# An antibody Fv against a Vibrio needle co-chaperone

The starting design is an antibody Fv whose loops rest on a helical surface of an EscE/YscE/SsaE family type III secretion needle protein co-chaperone from Vibrio. Every structure and binding effect described here comes from computation, not measurement.

Target: MATITELEDRLKADNHGQYKHELEALLELHILALSTRLKQGCEPDIYQRSQVQLDACLASKRVISTLWQRYHKASEQLFTAKS

Starting design: VH: EVQLVESGGGLVQPGGSLRLSCATSGFTFSLYFLSWVRQPPGKALEWLGFILNKFFGDTTEYSASVKGRFSISRDNSQSILYLQMNTLRAEDSATYYCARITGIETRGFYWGQGTSVTVSS VL: DIVMTQSPSSLAVSAGEKVTMSCKSSQSLFDSDYQKNGLAWYQQKPGQSPKLLIYWASNRDSGVPDRFTGSGSGTDFTLTINGVQAEDLAVYYCKQNDLPSTFGGGTKLELK

Here is the predicted structure of the unmutated complex.
């Protein structure tokens, strides 16, 4: 598991979004499985843990998308301003 | 390159058994969910079941049409998905596809080319 | 299981025409966490395995021509081909994205 500093460095270096897309795919698979478990029903302690994990996966996708956009959108704005 | 190659199909009599294999490459197999889908000749695609990844204990689920007769397993060390088919019936005659589930937001299924199963007297 | 119903079962059109086909689900496919509909469209050409065209009801997969457009929400979805070409001869399937996933019966596109 990458630290937050290592994650930020990898996202900065991810010029074409391949690393971002791989992380999103893994998170999406977890979200799919967790949401299925919650819809089908489970024991209360499993339900609570699964909901926390689902919320964490959704938040993680948001953070990854936001960081990637900040690192690469700012660079795009710089190139556009030179004209 | 993502590849999924099914094998093990053939002719089998009703009541018989058959084991299909799906050899995979080009991705980290143990992290992905996988599925089997079949298509009878000239008919629509039918989802059969799925197997989750190691973080979910490789848990399986099956469609009502095959539950109790078919079982899905995976060998994460060899990157092979299996379908064990028991108590075969004529209506099980189809092309059988394995598929990698890539999540709702990215790409849906990546499909193999299929292997044919014919159940006939 | 969520039942997916496609119509029509077949269409015959001339090259260059606009084609619209329908997919209806027995339950809403709207995902409240993603704020999107979990519906995919697949193209299956004769003798080939299915190929993903559209995911999340309206997003084209990489390499899919602009003439393919997915639309709709809730229980009613549409695939439109604007300017059908000869290579578009196929059966088109919709699929809902829950676990377990289910498919529609298909719409066969034929060119005159």
């Amino acid at each position: 598991m990458a630290t937050i500093t290592e994650l930020e460095d990898r996202l900065k270096a991810d010029n074409h979004g391949q690393y971002k897309h791989e992380l999103e795919a893994l998170l999406e698979l977890h979200i799919l499985a967790l949401s299925t478990r919650l819809k089908q029903g489970c024991e209360p302690d499993i339900y609570q843990r699964s909901q926390v994990q689902l919320d964490a996966c959704l938040a993680s996708k948001r953070v990854i998308s936001t960081l990637w956009q900040r690192y690469h959108k700012a660079s795009e704005q710089l190139f556009t301003a030179k004209s | 390159e993502v590849q999924l190659v099914e094998s093990g199909g053939g002719l089998v009599q009703p009541g018989g058994s058959l084991r299909l294999s799906c050899a995979t490459s080009g991705f980290t197999f143990s992290l992905y969910f996988l599925s089997w889908v079949r298509q009878p000749p000239g008919k629509a695609l039918e989802w059969l079941g799925f197997i989750l990844n190691k973080f979910f204990g490789d848990t399986t689920e099956y469609s009502a049409s095959v539950k109790g007769r078919f079982s899905i397993s995976r060998d994460n060390s060899q990157s092979i998905l299996y379908l064990q088919m028991n108590t075969l019936r004529a209506e099980d005659s189809a092309t059988y596809y394995c598929a990698r589930i890539t999540g709702i937001e990215t790409r849906g299924f990546y499909w193999g080319q299929g292997t044919s199963v014919t159940v006939s007297s | 299981d969520i039942v997916m119903t496609q119509s029509p079962s077949s269409l015959a059109v001339s090259a260059g025409e606009k084609v619209t086909m329908s997919c209806k689900s027995s339950q809403s496919l709207f995902d409240s966490d993603y704020q999107k509909n979990g519906l995919a469209w697949y193209q299956q050409k004769p003798g080939q395995s299915p190929k993903l065209l559209i995911y999340w009801a309206s997003n084209r997969d990489s390499g899919v021509p602009d003439r393919f457009t997915g639309s709709g929400s809730g229980t009613d979805f549409t695939l439109t081909i604007n300017g059908v070409q000869a290579e578009d001869l196929a059966v088109y399937y919709c699929k809902q994205n829950d676990l377990p996933s289910t498919f529609g019966g298909g719409t066969k596109l034929e060119l005159k």

Numbering is sequential along each chain rather than following an antibody scheme. VH Y32 and F33 lie against target L29, while VH F55 and F56 cover target H30. Both VH F33 and F56 also reach target A33, and VH E105 forms a backbone hydrogen bond with target E28. VL D33 rests on target L58, VL D98 makes a salt bridge with target K39, and VL L99 meets target L32 and T36.

## CDR-L1 and the VH loops around target E28 and L29

Problem: VL Y34, in CDR-L1, grazes target E28, I31, L58 and K61. Does VL Y34->V compromise recognition of the target?

Solution: Yes, predicted recognition is compromised, and the starting design remains the running best. The candidate has no reliable pose, but valine plausibly lacks the reach and the hydroxyl that suit tyrosine to this partly charged, partly hydrophobic patch.

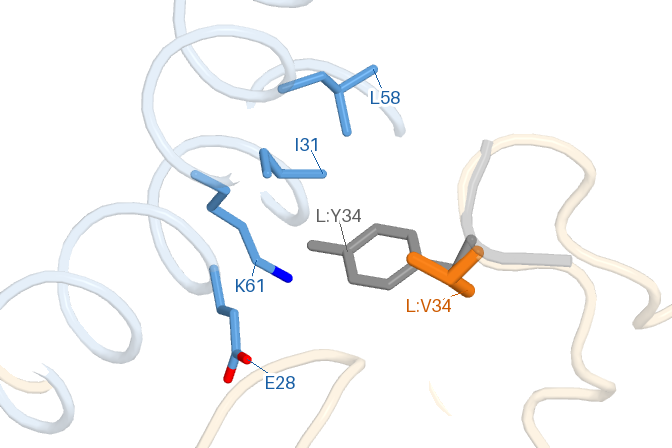
VL Y34->V, with the old side chain in gray, the new one in orange, and target E28, I31, L58 and K61 in blue. Dashes in these pictures mark polar contacts in a single prediction; some don't hold up in repeat predictions, and the text doesn't count them.

Problem: VH Y32, in CDR-H1, leans on target L29. Is VH Y32->N an improvement or a regression over the running best?

Solution: Neither; it is predicted to perform on par, and tyrosine stays. Where the asparagine sits is uncertain, though the result suggests that an aromatic ring is not essential here.

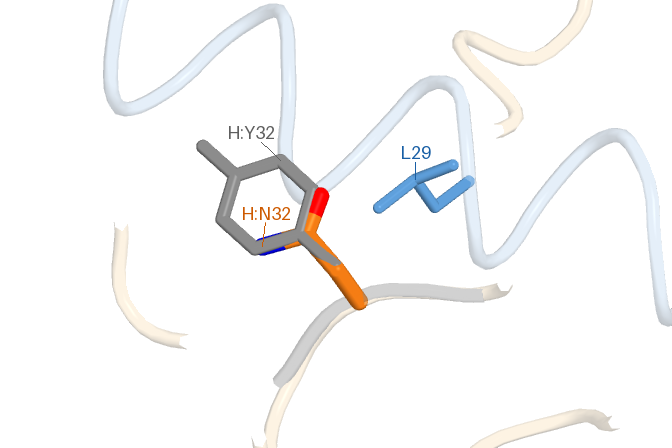
VH Y32->N beside target L29.

Problem: VH G103, in CDR-H3, lightly brushes target E28 and L29. Does VH G103->N enhance binding?

Solution: No, it reduces predicted binding and is dropped. Its contacts cannot be assigned with confidence. There may be little room for a side chain, or the loop may need glycine's backbone freedom.

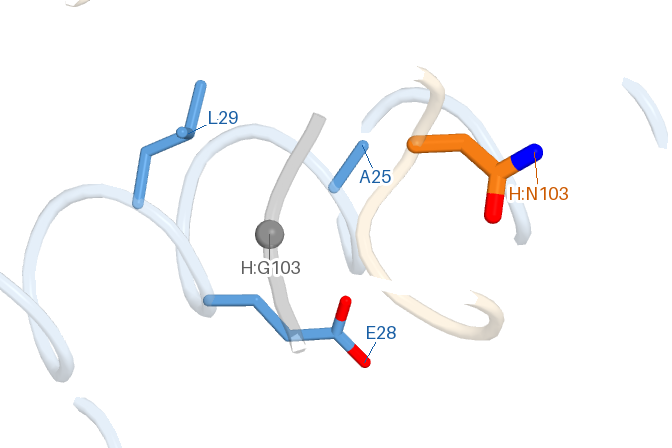
VH G103->N laid onto the earlier design's pose, near target A25, E28 and L29.

Problem: VH G103->H puts a ring at the same position, on the fringe of target E28 and L29. Is it affinity-enhancing, affinity-reducing or affinity-neutral?

Solution: Affinity-reducing, by prediction, again without a dependable structure. Two different side chains both fare worse, which supports the inference that smallness or flexibility matters here.

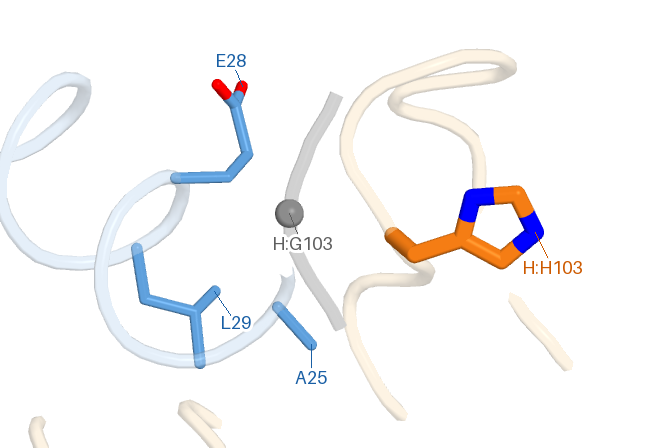
VH G103->H near target A25, E28 and L29.

Problem: VH F33, in CDR-H1, sits against target L29 and A33. Does the VH F33->L candidate gain or lose affinity?

Solution: It loses computed affinity and is set aside. Leucine's placement is unclear. It is also hydrophobic, so the loss suggests that shape matters, with a flat ring fitting better than a branched chain.

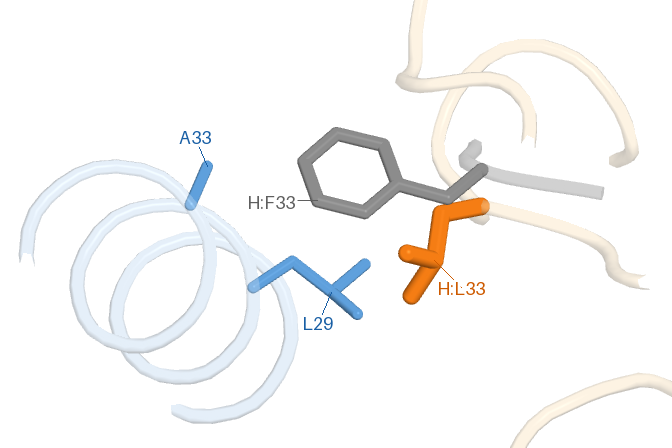
VH F33->L with target L29 and A33.

Problem: VL D33, in CDR-L1, rests on target L58. Does VL D33->N compromise recognition of the target?

Solution: No, predicted recognition improves, and this candidate becomes the running best. Asparagine rests on the same leucine, so the contacts alone do not explain the gain. A neutral amide of nearly the same size is probably easier to hold against a hydrophobic residue than a carboxylate, which is costly to strip of water.

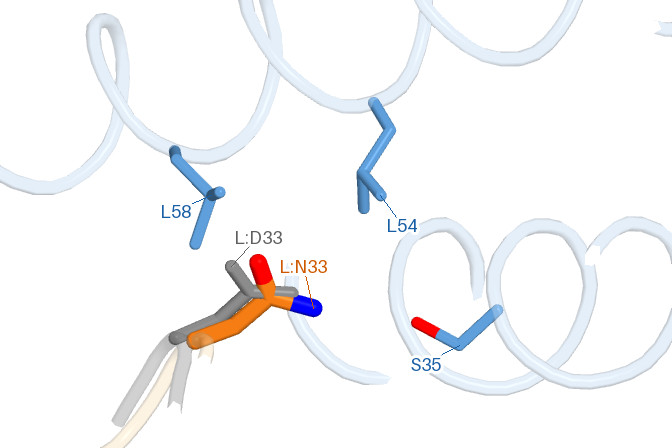
VL D33->N with target S35, L54 and L58.

## CDR-L3 and CDR-H3 beside target L32

Problem: VL L99, in CDR-L3, nestles against target L32 and T36. In terms of binding, is VL L99->I an improvement or a regression?

Solution: A predicted regression, so leucine stays. No trustworthy pose emerges. Isoleucine has the same size but branches nearer the backbone, which may spoil a close fit.

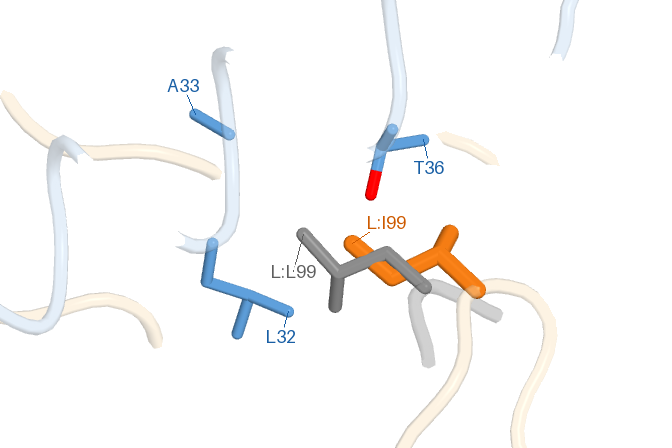
VL L99->I with target L32, A33 and T36.

Problem: VH I101, in CDR-H3, makes only glancing contact with target L29 and L32. Does VH I101->L enhance binding?

Solution: No, modelled binding is reduced, and the running best is unchanged. The faint original contacts do not account for this, and the new ones are uncertain. Isoleucine's branching may help support the loop.

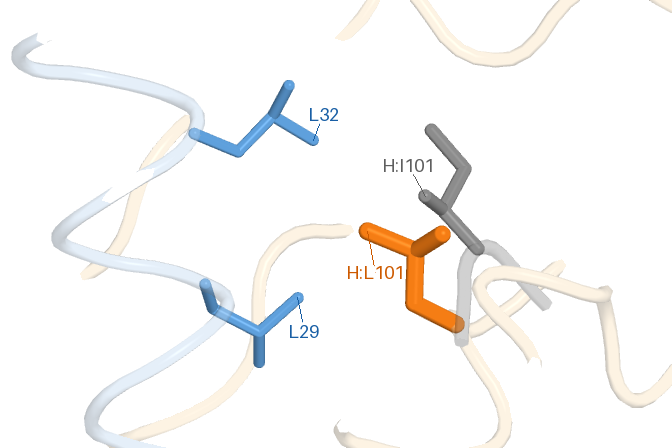
VH I101->L with target L29 and L32.

Problem: VL L99->N replaces the leucine that meets target L32 and T36 with an amide. Should it be classed as affinity-enhancing, affinity-reducing or affinity-neutral?

Solution: Strongly affinity-reducing in the prediction, and it is discarded. The candidate cannot be placed reliably. Asparagine roughly keeps leucine's outline but is polar, so together with the isoleucine result this suggests a need for both hydrophobicity and a particular shape.

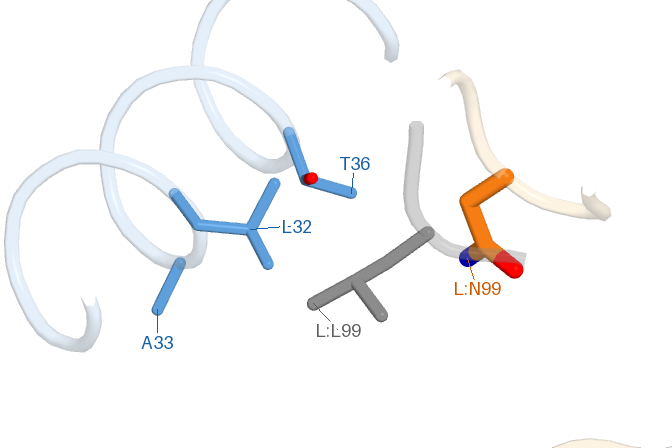
VL L99->N with target L32, A33 and T36.

## CDR-H2 and CDR-H1 along target L26 to A33

Problem: VH N53, in CDR-H2, just reaches target L26 and H30. Does the VH N53->Y candidate gain or lose affinity?

Solution: It loses a great deal of predicted affinity, and asparagine is retained. With no firm pose, the cause is conjectural: tyrosine may crowd the interface or disturb the loop that carries VH F55 and F56.

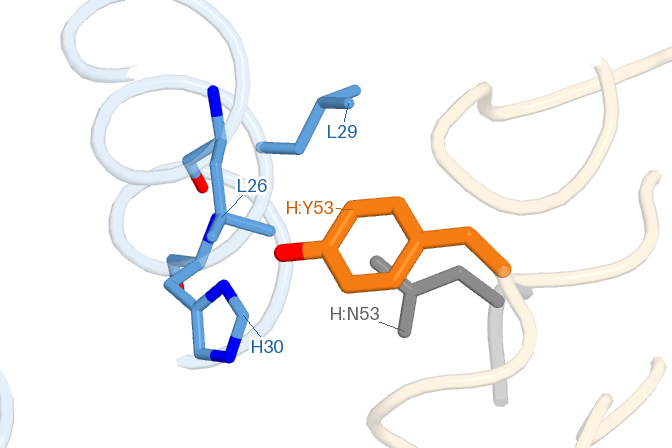
VH N53->Y laid onto the earlier design's pose, with target L26, L29 and H30.

Problem: VH F33->W changes the ring that lies against target L29 and A33. Does it compromise recognition?

Solution: Yes, predicted recognition is severely compromised, and the mutation is not kept. Its arrangement is unresolved, but the double ring is probably too bulky for the space that phenylalanine occupies.

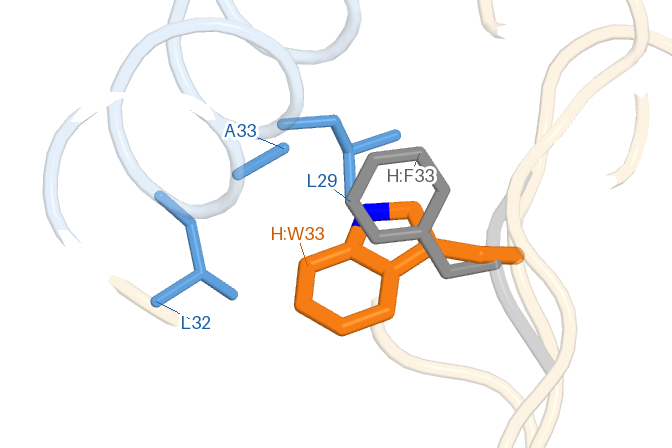
VH F33->W laid onto the earlier design's pose, with target L29, L32 and A33.

Problem: VH F33->H exchanges that same phenyl ring, next to target L29 and A33, for an imidazole. Is this an improvement or a regression over the running best?

Solution: A predicted improvement, which joins VL D33->N in the running best. Histidine stays against target L29 and adds a hydrogen bond to its backbone, while VH L52 now covers target A33. A compact, flat ring with a polar nitrogen seems to offer a combination of fit and hydrogen bonding that phenylalanine, leucine and tryptophan do not achieve here.

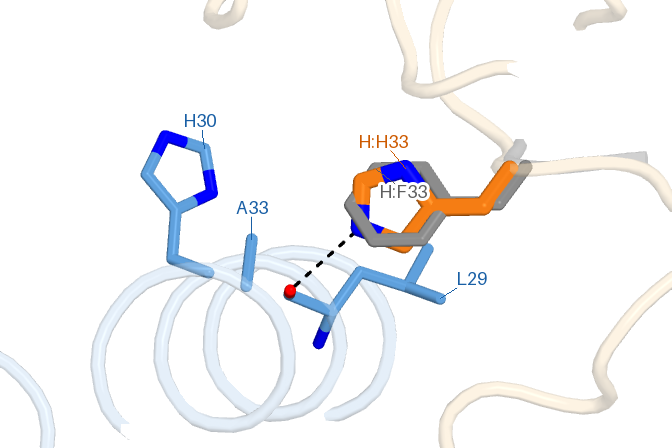
VH F33->H with target L29, H30 and A33.

## The flanks of the site

Problem: VL N33 lies against target L58. Does VL N33->F enhance binding?

Solution: No, it sharply reduces computed binding, so asparagine stays. There is no convincing pose to inspect. Although phenylalanine generally pairs well with leucine, this position may lack room for its ring.

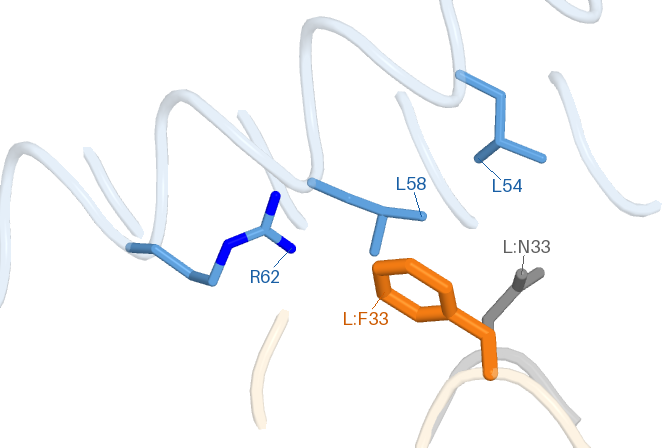
VL N33->F laid onto the earlier design's pose, with target L54, L58 and R62.

Problem: VL N97, in CDR-L3, skims target L32. Is VL N97->D affinity-enhancing, affinity-reducing or affinity-neutral?

Solution: Affinity-neutral as modelled, and it is not carried forward. Aspartate likewise only skims target L32, perhaps too loosely for its charge to matter. Elsewhere, VH F56 picks up contact with target R37, without an evident net benefit.

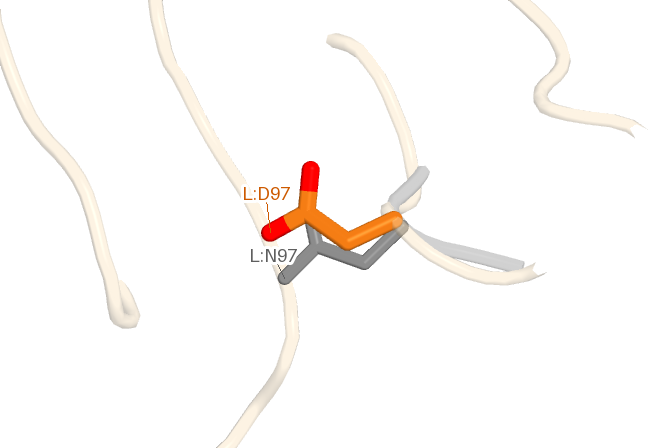
VL N97->D, with no target residue close enough to be drawn.

Problem: VH L31, in CDR-H1, has marginal contact with target L26 and L29. Does the VH L31->Y candidate gain or lose affinity?

Solution: Neither; predicted affinity is about the same, and leucine remains. Tyrosine settles against target L26, but this closer contact apparently adds little.

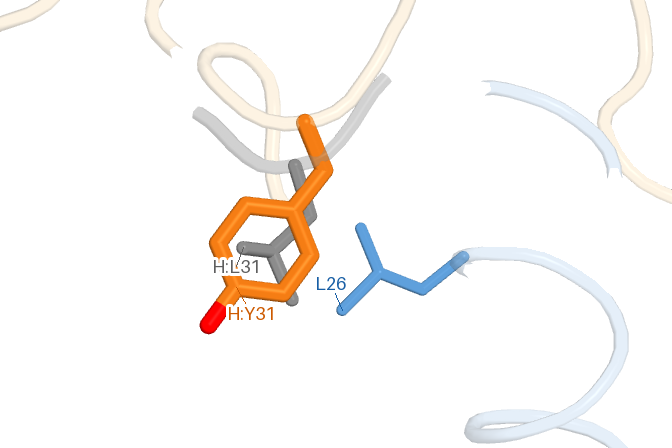
VH L31->Y beside target L26.

Problem: VL N33->Q lengthens the amide side chain resting on target L58 by one carbon. Does it compromise recognition?

Solution: Yes, predicted recognition suffers greatly, and the running best stands. Glutamine still meets target L58, so the contacts leave the loss unexplained. Taken with aspartate and phenylalanine, it suggests that this position favors a side chain both short and uncharged.

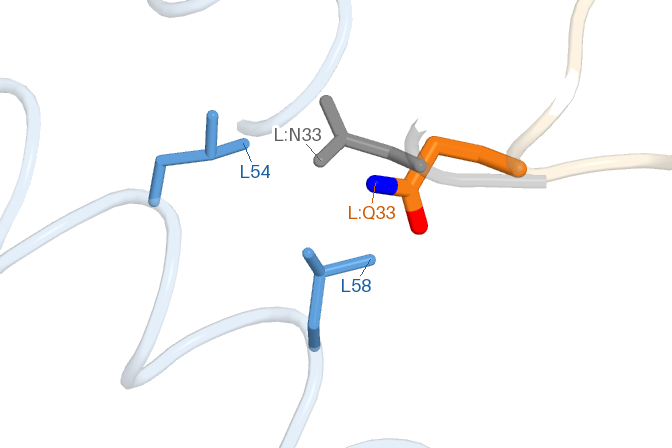
VL N33->Q with target L54 and L58.

Problem: VL P100, in CDR-L3, has no consistent contact with the target. Is VL P100->Y an improvement or a regression over the running best?

Solution: An improvement in predicted binding, and it becomes the running best. Tyrosine lies against target T36 and Q40, and VH F56 gains contact with target R37. That second change also accompanies the neutral VL N97->D, so the likelier source of the gain is tyrosine covering surface beyond proline's reach. Freeing the backbone from proline may contribute too.

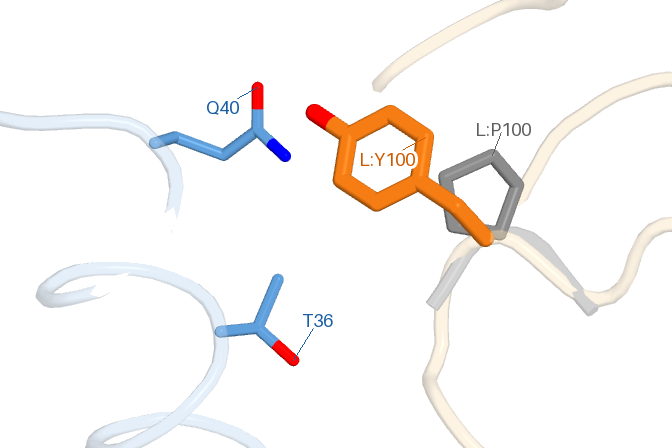
VL P100->Y with target T36 and Q40.

## The whole interface

The best design overall carries VL D33->N, VH F33->H and VL P100->Y. It is predicted to bind far better than the starting design, and its interface is modelled with moderate confidence.

Final design: VH: EVQLVESGGGLVQPGGSLRLSCATSGFTFSLYHLSWVRQPPGKALEWLGFILNKFFGDTTEYSASVKGRFSISRDNSQSILYLQMNTLRAEDSATYYCARITGIETRGFYWGQGTSVTVSS VL: DIVMTQSPSSLAVSAGEKVTMSCKSSQSLFDSNYQKNGLAWYQQKPGQSPKLLIYWASNRDSGVPDRFTGSGSGTDFTLTINGVQAEDLAVYYCKQNDLYSTFGGGTKLELK

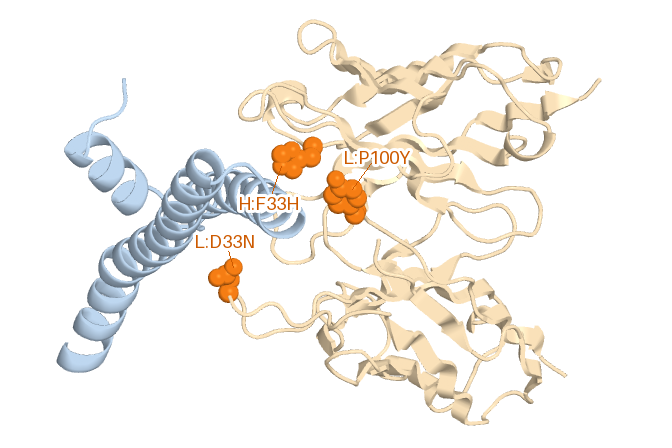
The final complex, with the target in pale blue, the binder in pale orange, and VL D33->N, VH F33->H and VL P100->Y as orange spheres.

The predictions favor a binder that closely covers the hydrophobic stripe of target L29, L32 and A33 and pairs with the polar residues around it. At the centre, they favor a compact hydrogen-bonding ring at VH 33 and leucine at VL 99. On the flanks, they favor a short neutral amide at VL 33, against target L58, and tyrosine at VL 100, over target T36 and Q40.

In the final model, VH L52, F55 and F56 together spread across target L26, H30, A33, L34 and R37. Salt bridges join VH R107 to target E28 and VL D98 to target K39. None of those binder positions is tested by mutation. VL Y34, preferred over valine, hydrogen-bonds to target E28 and K61.

The predictions argue against extra bulk at VH 33, VH 53, VH 103 and VL 33, against a polar amide at VL 99, and against swapping leucine and isoleucine at VL 99 or VH 101. VH 31, VH 32 and VL 97 tolerate the mutations tried. Among these candidates, a larger side chain helps predicted binding only where the original makes no steady contact; where the two proteins already meet, the gains come from adjusting polarity without adding size.